# A nanobody against a high molecular weight rubredoxin

The surface this nanobody covers is built from loops, strands and short stretches of helix. It offers aromatic side chains, exposed backbone groups and several lysines, and belongs to a high molecular weight rubredoxin from the Terrabacteria group, possibly shown here as a single domain.

Target: MDLEAKKKVLRSFTYGLYILTAQDGEEVAAGTVNWVTQASFQPPLIALGVKAESRLHALIERTGKLCLMTLAHDQKGIAQDFFKPTTREGDRLNGHPFAPSPTFGLPLLTELPYWLEAEVRHLYKGGDHSLVVAQVVEAGVRYEARPLVMWDTGWFYGG

Starting nanobody: EVQLQESGGGLVQAGGSLRLSCAASGRTDSIDDMGWFRQAPGKEREFVAEIYFSDDSTYYADSVKGRFTISRDNAKNTVYLQMNSLKPEDTAVYYCAAAMGDTGIFAYWGQGTQVTVSS

Predicted complex (target, then binder):
Amino acid sequence: MDLEAKKKVLRSFTYGLYILTAQDGEEVAAGTVNWVTQASFQPPLIALGVKAESRLHALIERTGKLCLMTLAHDQKGIAQDFFKPTTREGDRLNGHPFAPSPTFGLPLLTELPYWLEAEVRHLYKGGDHSLVVAQVVEAGVRYEARPLVMWDTGWFYGG
Amino acid sequence: EVQLQESGGGLVQAGGSLRLSCAASGRTDSIDDMGWFRQAPGKEREFVAEIYFSDDSTYYADSVKGRFTISRDNAKNTVYLQMNSLKPEDTAVYYCAAAMGDTGIFAYWGQGTQVTVSS
Repeated sequence: MDLEAKKKVLRSFTYGLYILTAQDGEEVAAGTVNWVTQASFQPPLIALGVKAESRLHALIERTGKLCLMTLAHDQKGIAQDFFKPTTREGDRLNGHPFAPSPTFGLPLLTELPYWLEAEVRHLYKGGDHSLVVAQVVEAGVRYEARPLVMWDTGWFYGG
Repeated sequence: EVQLQESGGGLVQAGGSLRLSCAASGRTDSIDDMGWFRQAPGKEREFVAEIYFSDDSTYYADSVKGRFTISRDNAKNTVYLQMNSLKPEDTAVYYCAAAMGDTGIFAYWGQGTQVTVSS
């Protein structure tokens, strides 16, 4: 396989940026993800890549539940804060306020404009990330905003 | 927070060599990948070379293959770019960048170091 061509092709994809959360009892995890797509209208499915050796993966696999939130165009600083390991202090994750989501009680960052809660339907362990297929069970709009897009961050996705 | 500092830039004659260094400090245990980028006047920033920390595999832009080598010092969180057979078109500000959280996203950047290759 031509490795430079492979990287160039994968870098040509359009990527959003999102915050993914999960929780089991006192154990919480949150992280920035970009491998996200809608996968079905009926039922409403999403698909996302989750690092196999992560707290997020462990919690999602164990509980079958996740919360996914869209970052607004001016919130790349929040994306950076969630490249770091998750630290909880009271009602804040990595310094950002959160509240329990309405259906599953998952960490919902209150600064972000769009969110959903989903229930895992399938988890494929084929690589360094698992492919998670999940059914949307609840969604909300906190405010209208243009979403953050990788192209607009000034960052470089390596492919 | 991760902070990146480049060094080793300067003026060199065509055909010469330079070695750039990038020291990472702060919260470095989550770095998955580091790379070198460059920006010439009036041009967009472009990829030069990259090294994955998991297996030390490397990638190069076609324009530098066979002339540049990226490497790292595991103990010091330092990445190097050995630049040989330099050409005037290699003149640019060279930037070090890091990706964290297994995202493949280079979100952390140094301030840059100038490399000037005279003909």

Residues are numbered sequentially along each chain, without an antibody numbering scheme. Each step makes replacements in the parent, the best nanobody so far, and is judged against it. Every structure and every gain, loss or tie is computed, and none is measured.

## CDR2 and the far end of CDR3

Step 1 combines p.Tyr59Lys in CDR2 with p.Phe106Tyr in CDR3. Tyr59 rests against target Leu3 and Lys7, while Phe106 lies on target Phe156 and hydrogen-bonds to it, backbone to backbone. The pair is predicted to weaken binding greatly. No reliable bound arrangement emerges. A positive charge near target Lys7 or a hydroxyl at a nonpolar contact could each be responsible.

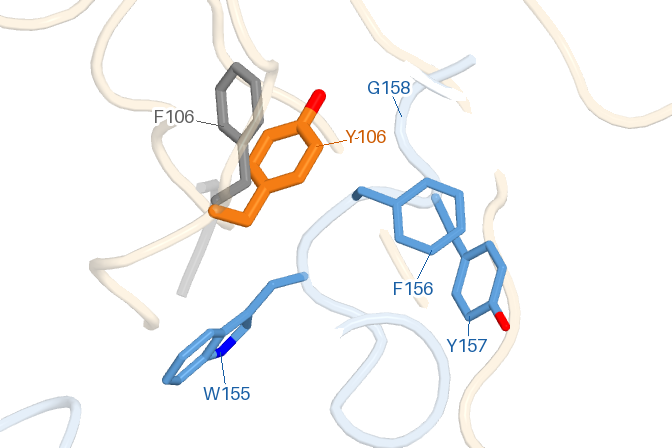
The p.Phe106Tyr replacement beside target Trp155, Phe156, Tyr157 and Gly158, with the old side chain gray, the new one orange and target residues blue. Only one of the repeated predictions is pictured each time, with dashes for its possible hydrogen bonds; the text follows the consensus of the predictions, so the two can differ.

Step 2 makes p.Tyr52Asn in CDR2 and p.Ala107Trp in CDR3. Tyr52 hydrogen-bonds to target Lys7; Ala107 sits against target Phe83 and Trp155, with its backbone bonded to target Gln80. In silico, this variant underperforms by a wide margin. Its placement is uncertain. Tryptophan may be too large for the alanine's niche, though the two replacements cannot be judged separately.

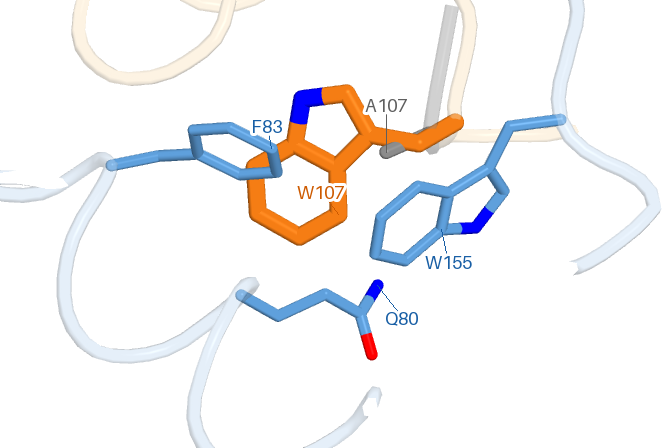
The p.Ala107Trp variant overlaid on the parent's pose, with target Gln80, Phe83 and Trp155.

Step 3 tests p.Phe106Met alone, replacing the ring that lies on target Phe156. The variant is predicted to bind far more weakly, and it has no dependable pose. Methionine is hydrophobic and has the same backbone groups, so the likely loss is the flat, rigid aromatic surface.

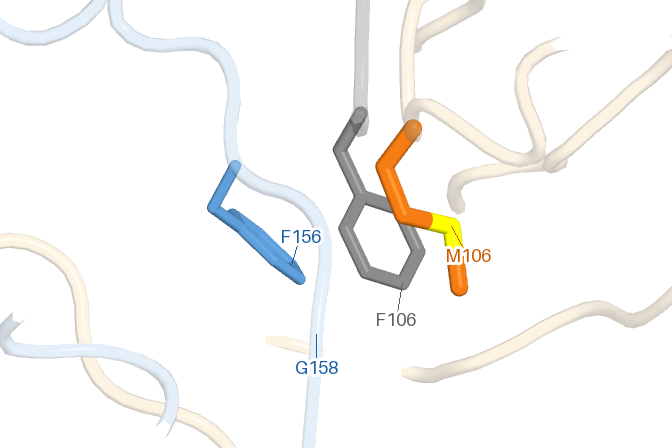
The p.Phe106Met replacement near target Phe156 and Gly158.

## The near end and middle of CDR3

Step 4 pairs p.Asp56Gly in CDR2 with p.Met100Gln in CDR3. Asp56 has no lasting contact with the target, and Met100 only grazes target Phe83. Predicted binding is essentially unchanged. Gly56 stays clear, and Gln100 brushes target Phe83 and Lys84, as befits peripheral positions. Binder Phe47 leaves target Phe156, and binder Ala107 and Tyr108 lose their hydrogen bonds to target Gln80, with no evident net cost. The starting design remains the parent.

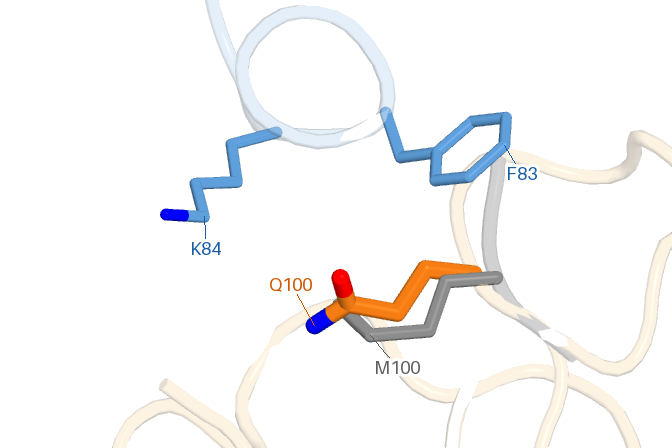
The p.Met100Gln replacement beside target Phe83 and Lys84.

Step 5 introduces p.Asp102Ser and p.Thr103Tyr. Asp102 lies against target Lys51, forms a salt bridge with it, and bonds through its backbone to target His129. Thr103 touches target Phe83. Together the replacements are predicted to strengthen binding, and this variant becomes the parent.

Ser102 gives up the salt bridge but keeps the other contacts. Tyr103 reaches target Val33, Asn34, Trp35, Gly49 and His129, and hydrogen-bonds to the Gly49 backbone. Elsewhere, binder Ser30 meets target Pro85 and binder Met100 meets target Lys84, while binder Phe47 leaves target Phe156. A ring filling a pocket that threonine cannot reach is a plausible explanation, but this step alone cannot divide the credit.

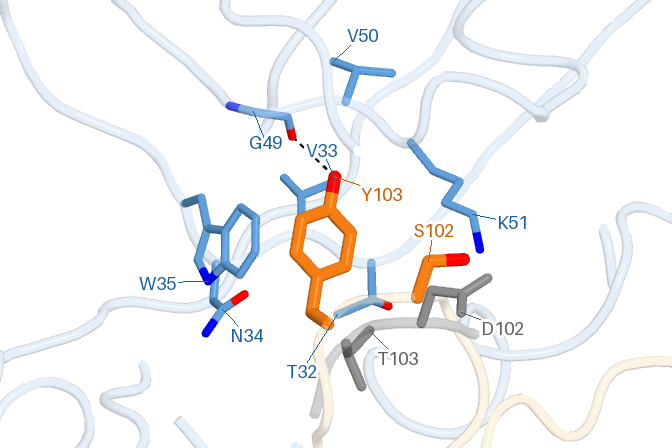
The p.Thr103Tyr and p.Asp102Ser replacements among target Val33, Asn34, Trp35, Gly49 and Lys51.

Step 6, p.Tyr103Asp, exchanges that ring and its bond to target Gly49 for a short, charged side chain. The variant underperforms in silico. Asp103 retains only the contact with target His129. Binder Asp32 gains a salt bridge to target Lys51, but the hydrogen bonds from binder Tyr52 to target Lys7 and from binder Ser102 to target His129 disappear, as does binder Met100's contact with target Lys84. Tyr103 therefore matters in its own right, probably because it fills the pocket.

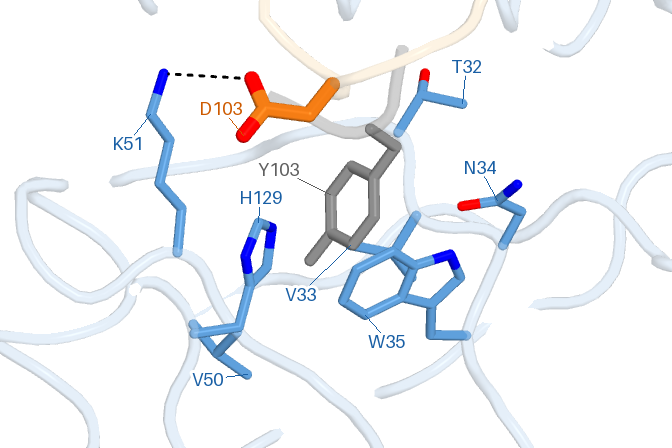
The p.Tyr103Asp replacement near target Val33, Asn34, Trp35, Lys51 and His129.

## Around target Lys7 and Gly158

Step 7 makes p.Tyr59Glu, where the parent's tyrosine leans on target Lys7. The effect on predicted binding is neutral, so the parent is kept. Glu59 maintains the contact and adds a salt bridge to the lysine. An exposed ion pair competes with water, which may explain why it does no better than the ring.

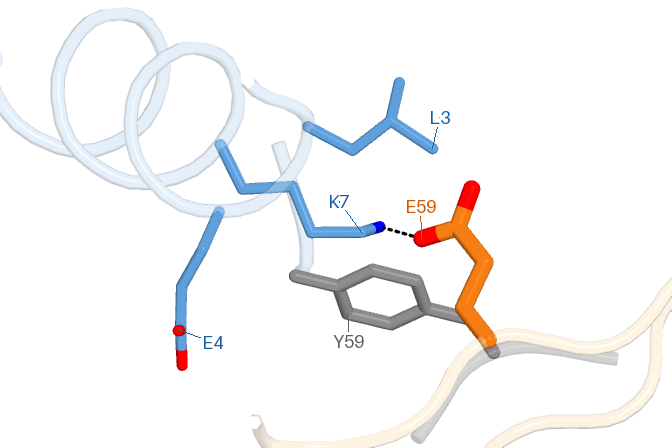
The p.Tyr59Glu replacement facing target Leu3, Glu4 and Lys7.

Step 8 is p.Gly104His in CDR3, at a residue whose backbone hydrogen-bonds to that of target Gly158. This variant is predicted to bind more tightly and takes over as the parent. His104 preserves the backbone bond, rests against target Gly158 and adds a hydrogen bond to the backbone of target Gly159, while binder Met100 loosens from target Lys84. Target glycines leave their main chain accessible, and a polar ring seems well suited to covering it.

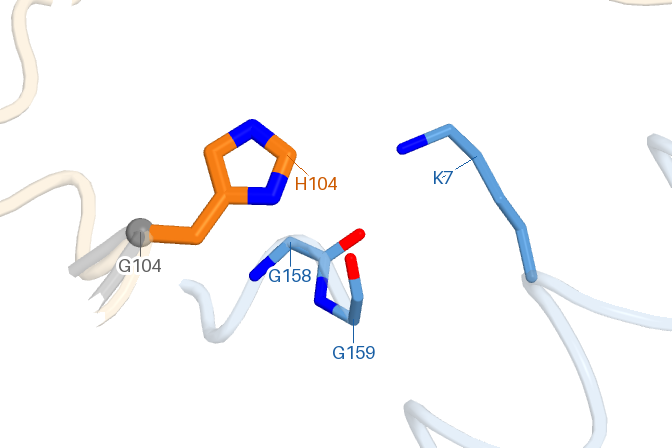
The p.Gly104His replacement with target Lys7, Gly158 and Gly159.

Step 9 brings p.Tyr52Lys to CDR2, where the tyrosine now makes only glancing contact with target Lys7. The variant outperforms the parent in silico, and Lys52 is carried forward. It makes no persistent contact with the target, so the contacts do not explain the gain.

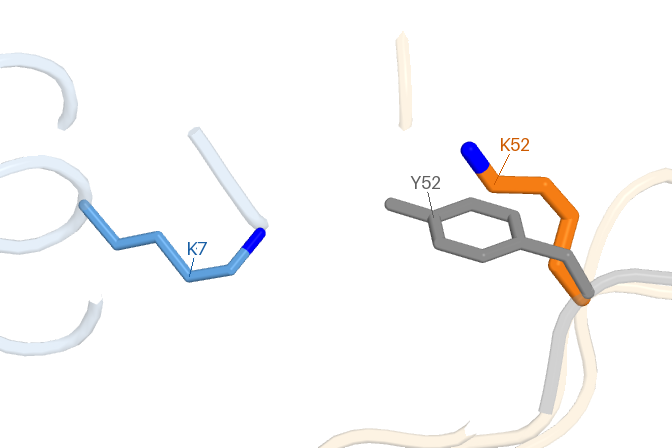
The p.Tyr52Lys replacement and target Lys7.

## CDR3 between target Asn34 and Phe156

Step 10 tests p.Ile105Trp. Ile105 nestles among target Asn34, Phe83, Met150 and Trp155. A large weakening of binding is predicted, and the complex cannot be modelled with confidence. This mostly hydrophobic hollow probably accommodates a compact, branched side chain better than a broad double ring.

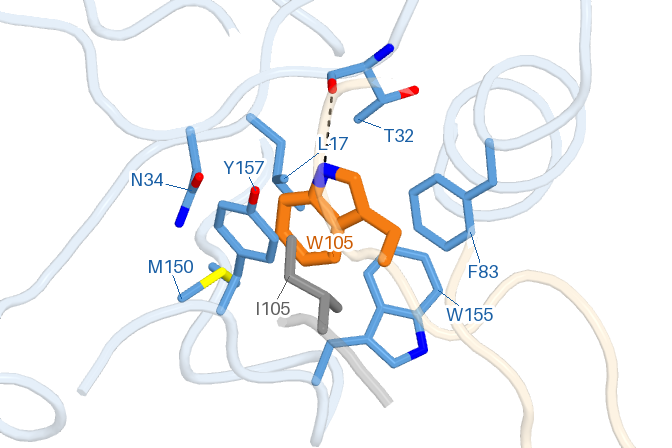
The p.Ile105Trp replacement among target Leu17, Asn34, Phe83, Met150 and Trp155.

Step 11, p.Tyr103Val, replaces the tyrosine that stretches from target Val33, Asn34 and Trp35 to Gly49 and His129. The variant underperforms severely in silico. Val103 touches target Thr32, Val33, Asn34 and Phe83, and its backbone bonds to Asn34, but it misses target Trp35, Gly49 and His129. Binder Asp32 pairs with target Lys51, while binder Ile105 loses target Asn34 and binder Tyr108 loses its bond to target Gln80. Hydrophobicity without reach appears insufficient here.

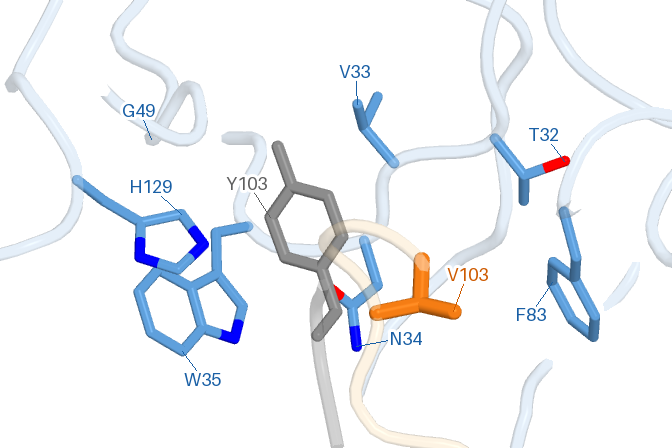
The p.Tyr103Val replacement with target Thr32, Val33, Asn34, Trp35, Gly49, Phe83 and His129.

Step 12 makes p.Phe106Leu, again changing the binder's partner for target Phe156. Much weaker binding is predicted, with no trustworthy pose. Leucine and methionine are both nonpolar and neither substitutes for phenylalanine, which supports the idea that ring-to-ring contact matters.

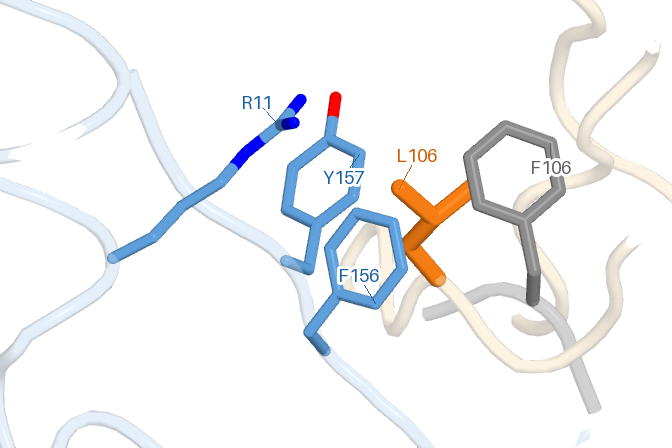
The p.Phe106Leu replacement near target Arg11, Phe156 and Tyr157.

Step 13 combines p.Tyr103Phe and p.Ile105Thr. Tyr103 occupies its pocket and bonds to the backbone of target Gly49; Ile105 fills the hollow by target Phe83, Met150 and Trp155. The double variant is predicted to bind far more weakly, and its position on the target is unresolved. Phenylalanine lacks the hydrogen-bonding hydroxyl, and threonine puts a polar group among nonpolar neighbours. Either or both could account for the drop.

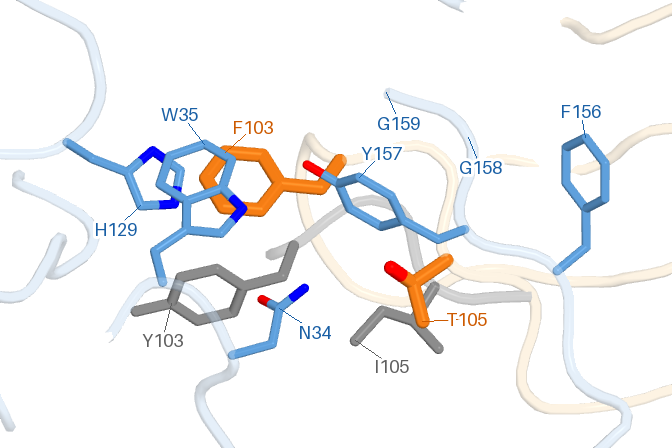
The p.Tyr103Phe and p.Ile105Thr variant overlaid on the parent's pose, with target Asn34, Trp35, His129 and Phe156 to Gly159.

Step 14 joins p.Met100Tyr with p.Ile105Met. Met100 skims target Phe83 and Lys84, whereas Ile105 is enclosed by target Asn34, Phe83, Met150 and Trp155. These replacements are predicted to weaken binding sharply. No convincing complex results. Flexible methionine may fit the hollow poorly, but the added bulk of Tyr100 cannot be ruled out as the cause.

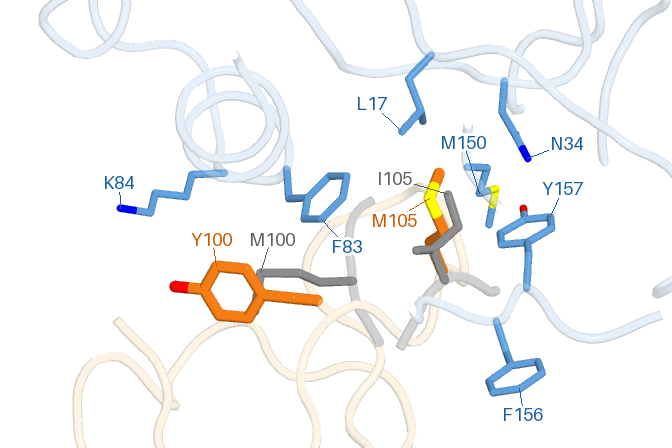
The p.Ile105Met and p.Met100Tyr replacements near target Asn34, Phe83, Lys84, Met150 and Phe156.

Step 15 makes p.Tyr103Asn, replacing the ring that contacts target Val33, Asn34, Trp35, Gly49 and His129. In silico, the variant greatly underperforms the parent. Asn103 touches only target Phe83, as the original threonine did. Like aspartate and valine, it is probably too short to span the pocket.

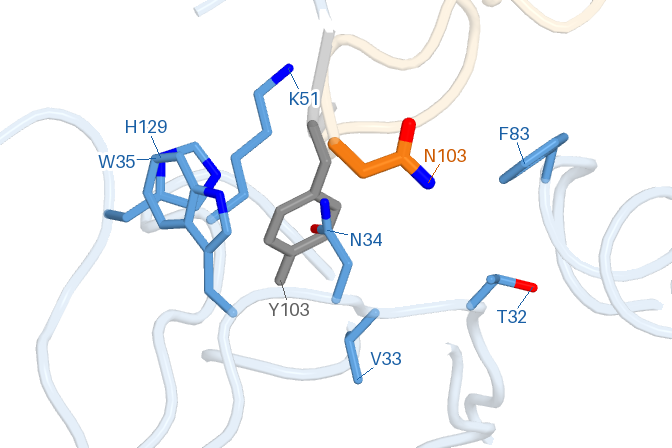
The p.Tyr103Asn replacement with target Val33, Asn34, Trp35, Phe83 and His129.

## The whole interface

The best design is the one from step 9, carrying p.Tyr52Lys, p.Asp102Ser, p.Thr103Tyr and p.Gly104His. It is predicted to bind far more tightly than the starting nanobody, and its interface is modelled with confidence.

Final nanobody: EVQLQESGGGLVQAGGSLRLSCAASGRTDSIDDMGWFRQAPGKEREFVAEIKFSDDSTYYADSVKGRFTISRDNAKNTVYLQMNSLKPEDTAVYYCAAAMGSYHIFAYWGQGTQVTVSS

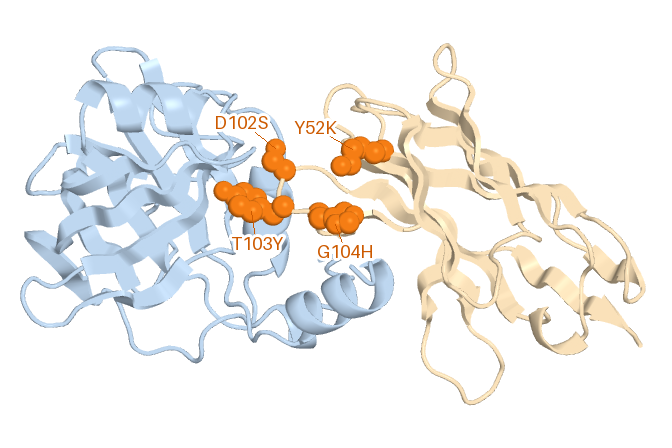
The final complex, with the target pale blue, the binder pale orange and the side chains that differ from the start as orange spheres.

The predictions favor an interface carried by CDR3 residues 102 to 108. Backbone hydrogen bonds tie this stretch to target His129, Gly158, Phe156 and Gln80, while binder framework residues Phe37 and Trp109 help cover target Phe156.

On the binder, they favor tyrosine at 103, long enough to reach target Trp35 and bond to the Gly49 backbone, and histidine over glycine at 104, against target Gly158 and Gly159. Position 105 suits compact, hydrophobic isoleucine, and 106 suits phenylalanine's ring against target Phe156. Small residues serve at 102 and 107, although neither position is tested alone. Lysine is preferred to tyrosine at 52 for reasons that remain unclear.

They argue against short side chains at 103, tryptophan at 105, and leucine or methionine at 106. A salt bridge to target Lys7 brings no predicted gain, and the best design does without one to target Lys51. In these models, the target chiefly rewards close fit and hydrogen bonds involving the backbone.